Client: What is the target, and how does the starting design sit on it?

Consultant: The target is a chemotaxis protein from Rhodobacterales, possibly just one domain of it: MSTSIPLNILMERLGKQLHRLAEMGADIEDAVGRTISRTAPSPSDLPTLQEIDNLVQSLQGLAGYVERLADQVDTIVRVDTSEPIRAVNQKSLAAVLIGCDTVAVEAGSADFF

The starting design is a 63-residue minibinder: SEEDERQIREVLERHRPEFEELLERLENASKTQRLILKMELYLKLEGEFSNGGAYWDYLRAIP

Computed backbone of the complex, before any changes:
């Protein structure tokens, strides 16, 4: 496991994970929308659906932004990830970010990314 | 029913600008945004209807 990673690669990985979160959000959005549309909406349904839609749009925007920033970072720039990765409590997400693909599906972990 | 349909026509004619704006915004809206737009108009005018369910069914059916 390498703790010194090219910054552009790390940013590309982050962008990919944000896209996957956006896909999960879109799936949730679809399920909620189907449930709400089956009956006349209540006043609380509108802000709930708007918040979910905002979440999905924000994740898509952040993913695209980070990926474009990665394109502008010199491949020689490296980052020691040993401290920043401590902020990532989800083990499967942490593994993907530091490049341990086989660890991302480790048994006993509920996290996925 | 025929009475519900008559009421829907009458109310939406009184609010023609709002209904026409809905139809305009639906043309390029995503699936979720289409639902949000319909819910916004539903909630705005629901108090003018005796059968809110029929009104919602009408809005929901708009392609």

Every structure and binding effect here, however plausible, is computed rather than measured. The binder's second helix runs along two target helices and the loop between them. On that binder helix, T32, L35, I36, M39, E40, Y42 and L43 make contact, while W56 and R60 reach in from the third helix near target S37. All mutations are in the binder, and each variant is compared with the current lead.

Client: Does I36Y/Y42N help or hurt?

Consultant: It hurts, in the prediction, and the starting design stays. Binder I36 rests against target L49 and Q50, and Y42 covers A40 and P41 in the target's loop. The variant has no reliable placement, so its contacts are unknown. Tyrosine may crowd the first site, or asparagine may be too small and polar for the second.

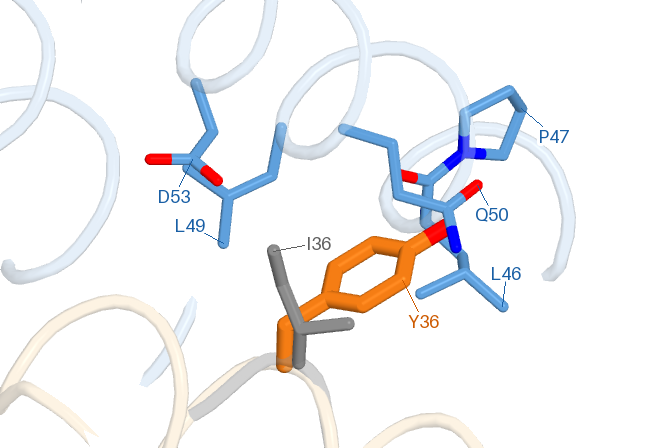
I36Y overlaid on the earlier pose near target L46, L49 and Q50, with the old side chain gray, the new one orange and target residues blue. These views use one predicted model apiece and draw its polar contacts as dashes; some don't hold up in repeat predictions, and the text doesn't count them.

Client: Does I36M/M39S do anything to binding at all?

Consultant: Yes, it strengthens predicted binding and becomes the current lead. Binder M36 keeps target L49 and Q50 and adds L46. The smaller S39 retains target P41 and L46 but gives up I36 and D45. Nearby, binder L35 picks up target I36 and binder L43 picks up P41, although E40 loses its hydrogen bond to target Q50. A flexible methionine and less bulk one turn away may let the helix settle better, but neither mutation can take the credit alone.

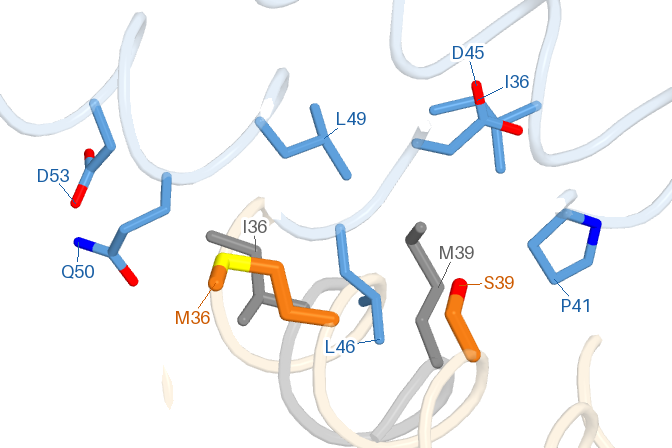
I36M/M39S among target I36, P41, L46, L49 and Q50.

Client: Would you expect L35I/M36T/Y42D to help this binder engage the target?

Consultant: No, it should hinder engagement severely, and no dependable pose emerges. In the lead, binder L35 touches target G33, I36, S37 and L49, M36 lies over the target's leucines, and Y42 covers its loop. Isoleucine and threonine branch close to the backbone, which suits a helix less well, and aspartate brings charge to a nonpolar patch. Any of these could contribute.

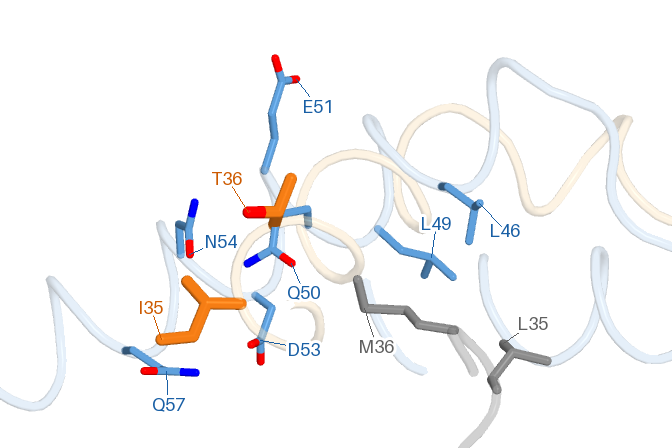
L35I/M36T overlaid on the earlier pose near target L46, L49, Q50 and D53.

Client: Does M36T/W56F help or hurt?

Consultant: It is predicted to hurt badly, leaving the binder's position uncertain. The lead's W56 lies against target S37, A40 and P41 and hydrogen-bonds to the S37 backbone. Phenylalanine lacks the ring NH for that bond, and threonine has less reach than methionine toward target L46 and L49. The two effects can't be separated here.

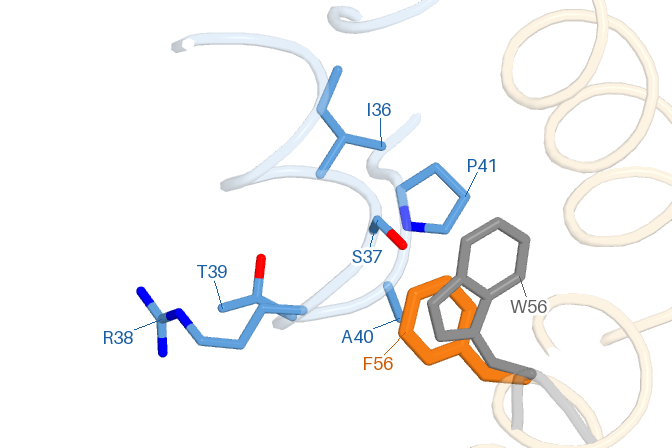
W56F overlaid on the earlier pose beside target S37, A40 and P41.

Client: Does T32F do anything to binding at all?

Consultant: Not really, it comes out neutral in the prediction and isn't kept. Binder T32 hydrogen-bonds to target E29 and touches D53. Phenylalanine gives up the bond but spreads across target E29, V32, L49, I52 and D53, and binder Q33 gains a hydrogen bond to D53. Meanwhile, binder S39 loses target L46 and W56 stops resting against S37. The gains and losses may simply cancel.

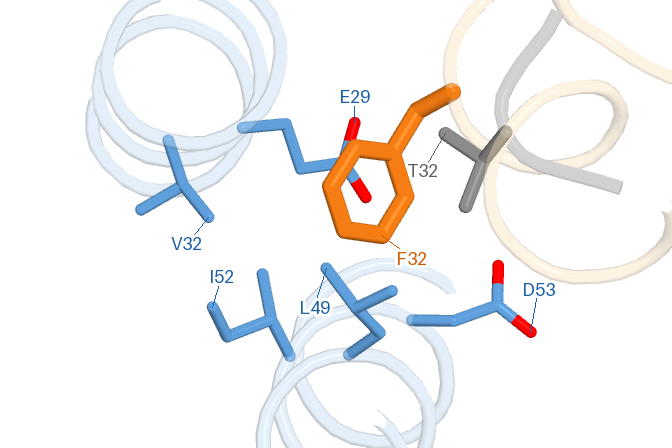
T32F beside target E29, V32, L49, I52 and D53.

Client: Would you expect R60V to help the binder engage?

Consultant: Yes, it should help, and it joins the current lead. Binder R60 lies against target S37 and hydrogen-bonds to its backbone, whereas valine only grazes it. Binder L35 also loses S37, but W56 gains both contact with target I36 and a hydrogen bond to its backbone. Removing the long arginine may let the tryptophan seat better.

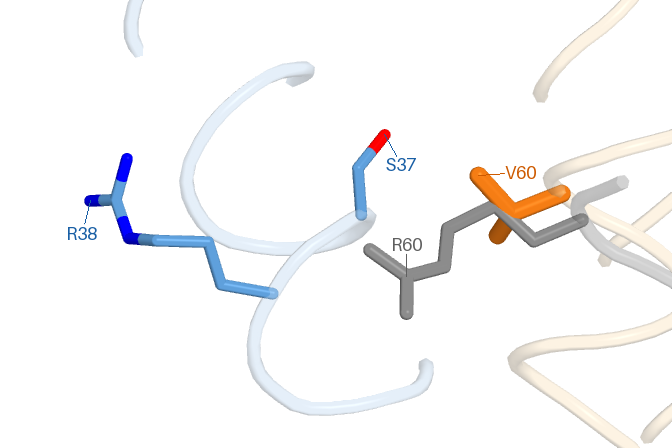
R60V near target S37 and R38.

Client: Does L43Y help or hurt?

Consultant: It hurts predicted binding a great deal. Binder L43 nestles against target P41, S42, P43 and L46, where the loop enters a helix. With tyrosine, the complex can't be placed with confidence. A long, rigid ring probably doesn't fit that corner.

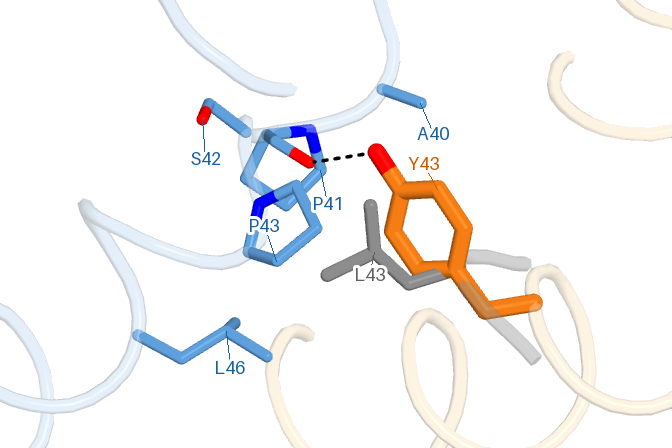
L43Y beside target P41, S42, P43 and L46.

Client: Does L43W do anything to binding at all?

Consultant: Yes, it sharply weakens modelled binding, again without a trustworthy pose. Tryptophan offers plenty of nonpolar surface for the target's prolines and L46, so the trouble with both aromatics is more likely size and shape than polarity. Leucine stays.

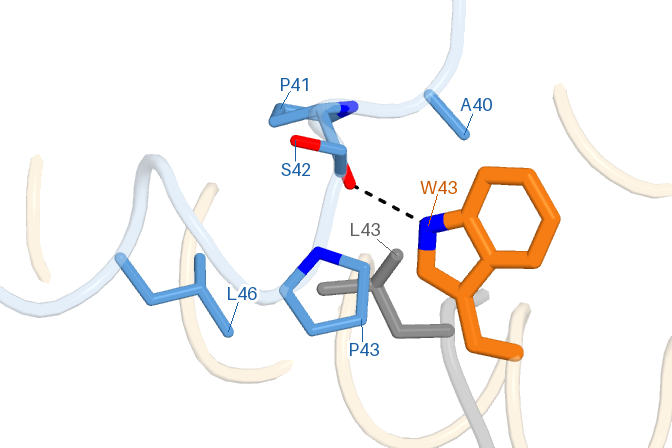
L43W beside target P41, S42, P43 and L46.

Client: Would you expect T32F to help engagement now that the lead carries V60?

Consultant: Yes, this time it should help, and it is carried forward. In this lead, binder T32 engages only target E29. Phenylalanine trades that hydrogen bond for contact with E29, L49, I52 and D53. Binder M36 also gains D53, while L35 loses target L49 and S39 loses L46. The ring plausibly covers hydrophobic surface that threonine leaves open. The contacts don't clearly explain why this pays off only after R60V, but a neutral mutation can be worth revisiting in a new background.

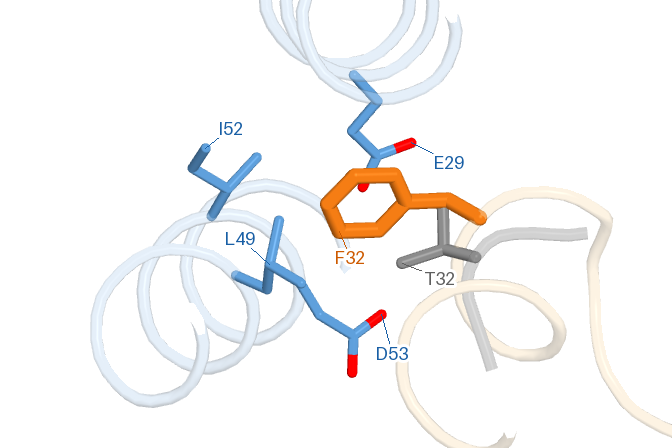
T32F against target E29, L49, I52 and D53.

Client: Does L35R help or hurt?

Consultant: It is expected to hurt heavily, and no convincing pose forms. Binder L35 sits against target G33 and I36. Glycine has no side chain, so leucine can approach the target helix closely. Arginine would probably force a long, charged group into that snug, nonpolar spot.

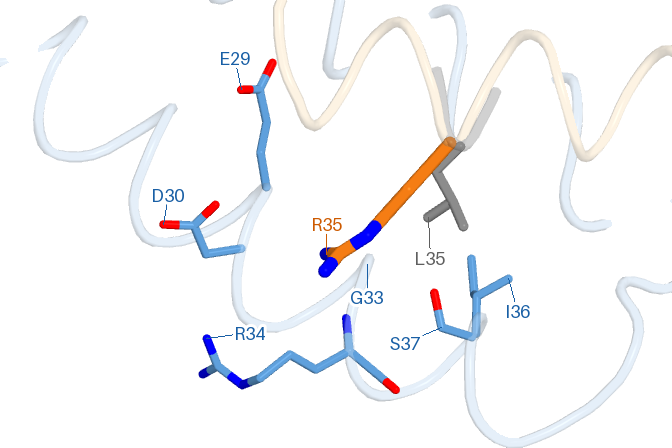
L35R near target G33, R34, I36 and S37.

Client: Does L35I/W56R do anything to binding at all?

Consultant: Yes, it greatly weakens predicted binding, and the binder's placement becomes unreliable. The lead's W56 covers target I36, S37, A40 and P41 and hydrogen-bonds to the backbone of I36 and S37. Arginine can donate hydrogen bonds but lacks the broad nonpolar ring. Isoleucine also changes the shape facing target G33, so the blame may be shared.

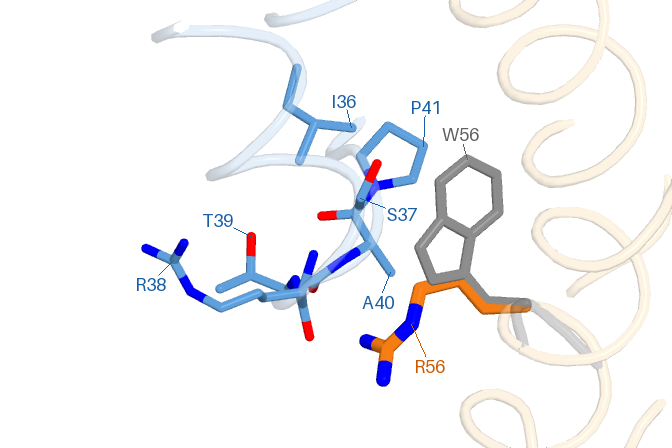
W56R overlaid on the earlier pose beside target I36, S37, A40 and P41.

Client: Would you expect S30T/F32T to help the binder engage?

Consultant: No, it should hinder engagement. Binder position 30 is in a loop and makes no lasting target contact with either residue. T32 recovers the hydrogen bond to target E29 but gives up L49, I52 and D53. Binder L35 regains target L49, S39 regains L46 and M36 loses D53. This undoes the contact changes from T32F, so the missing ring is the likelier cause.

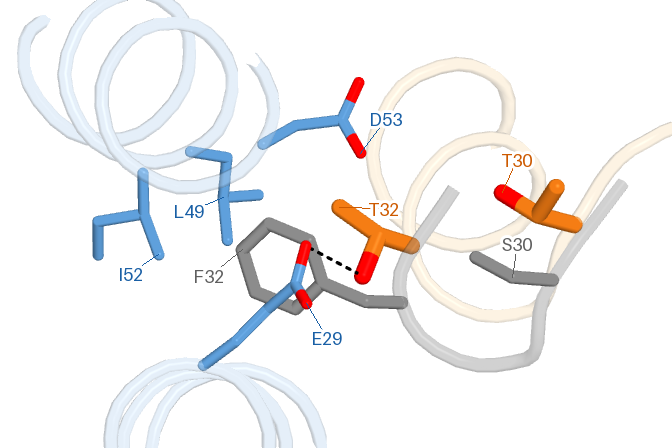
S30T/F32T, with target E29, L49, I52 and D53 drawn.

Client: Does F32Y help or hurt?

Consultant: It hurts, by the prediction, so phenylalanine stays. Tyrosine touches the same target residues, E29, L49, I52 and D53, and adds a hydrogen bond to the L49 backbone. The contacts alone don't explain the loss. Perhaps taking the hydroxyl out of water costs more than the bond repays.

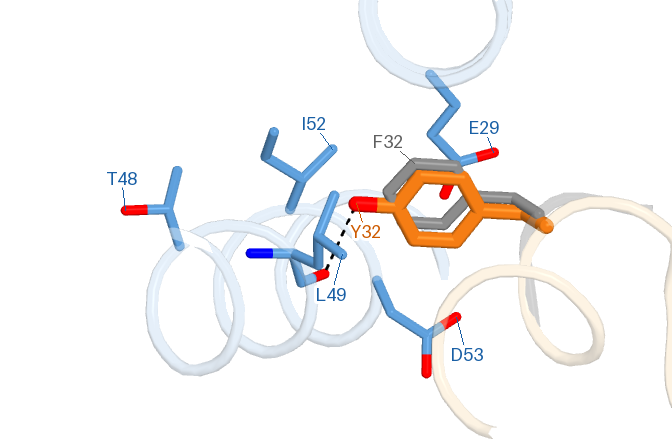
F32Y among target E29, T48, L49, I52 and D53.

Client: Does E24R/L26M/G53M do anything to binding at all?

Consultant: Yes, it strengthens computed binding and becomes the current lead. Binder positions 24 and 26, in the first helix, have no consistent target contact before or after. Binder G53 has none either, but M53 brushes target R38, T39 and A40, and V60 now rests against target S37. Replacing glycine may also steady the third helix. The contact changes are modest, and the gain belongs to the set as a whole.

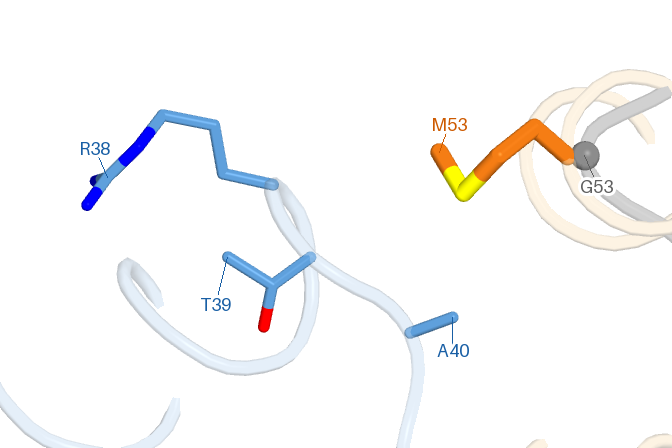
G53M near target R38, T39 and A40.

Client: Would you expect F32L/L35M/Y42H to help engagement?

Consultant: No, it should hinder engagement considerably. Binder L32 keeps target E29, L49 and D53 but misses I52. M35 only skims target G33, I36, S37 and L49, where leucine sits firmly against G33 and I36. H42 holds target P41 but loses A40. The fit seems to loosen all along the helix, with no single mutation clearly responsible.

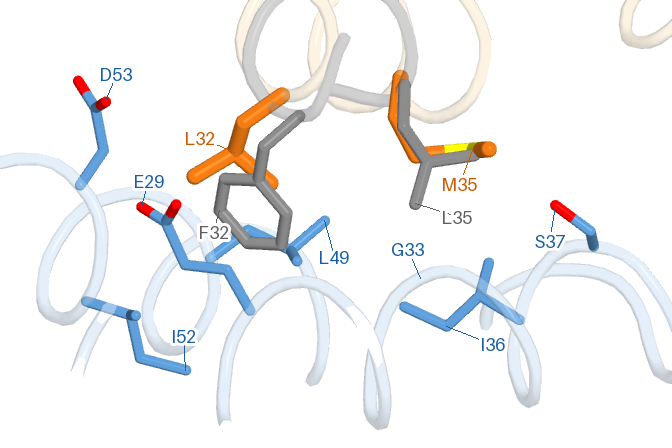
F32L/L35M near target E29, G33, I36, L49 and I52.

Client: Does Q33K/L35P help or hurt?

Consultant: It is predicted to hurt severely, with no credible pose. The lead's Q33 touches and hydrogen-bonds to target D53, and lysine could in principle pair with that aspartate. Proline is the stronger suspect, since it tends to break a helix and replaces the leucine facing target G33 and I36. Lysine's own effect remains unknown.

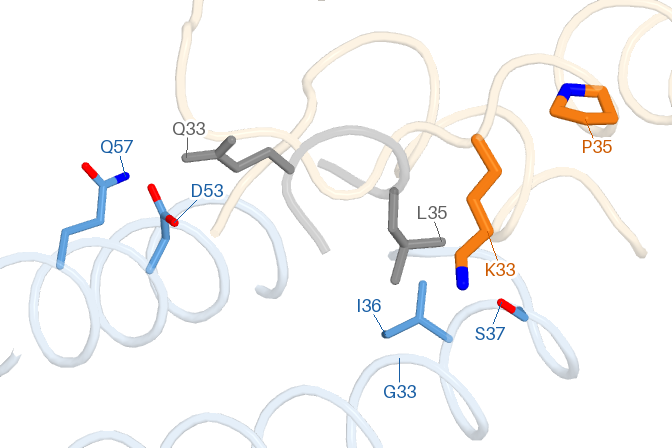
Q33K/L35P overlaid on the earlier pose near target G33, I36 and D53.

Client: Which design comes out best overall?

Consultant: The one carrying E24R/L26M/T32F/I36M/M39S/G53M/R60V, which is predicted to bind far better than the start, with a confidently modelled interface: SEEDERQIREVLERHRPEFEELLRRMENASKFQRLMLKSELYLKLEGEFSNGMAYWDYLVAIP

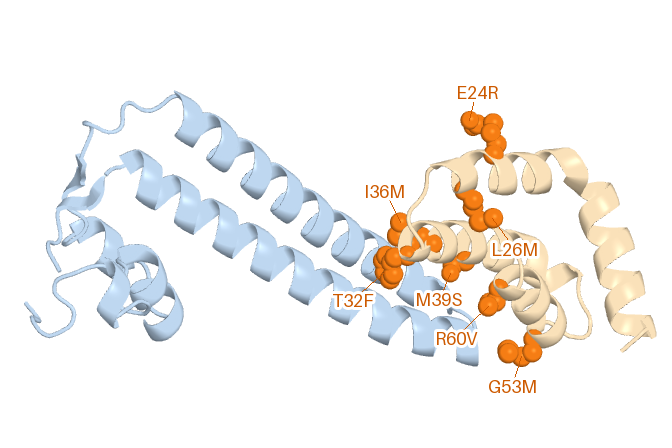
The final complex, with the target pale blue, the binder pale orange and the side chains that differ from the start as orange spheres.

Client: So what does this target want from a binder?

Consultant: The predictions favor well-fitted, largely nonpolar contact along its helices and loop. On the binder, that means phenylalanine at 32 over target L49 and I52, leucine at 35 against G33 and I36, and leucine at 43 against P41 through P43. Methionine at 36, by target L49 and Q50, is favored together with a small serine at 39. Binder Y42 and W56 cover target A40 and P41 and look worth keeping, though they are only ever replaced alongside other mutations. The hydrogen bonds that remain run from binder W56 to the backbone of target I36 and S37, and from binder Q33 to target D53. At binder position 60, valine is preferred to arginine.

The predictions argue against large aromatics at 43, arginine at 35, tyrosine at 32 and probably proline within the binding helix. They also discourage chasing hydrogen bonds for their own sake, since this target appears to reward a close fit more.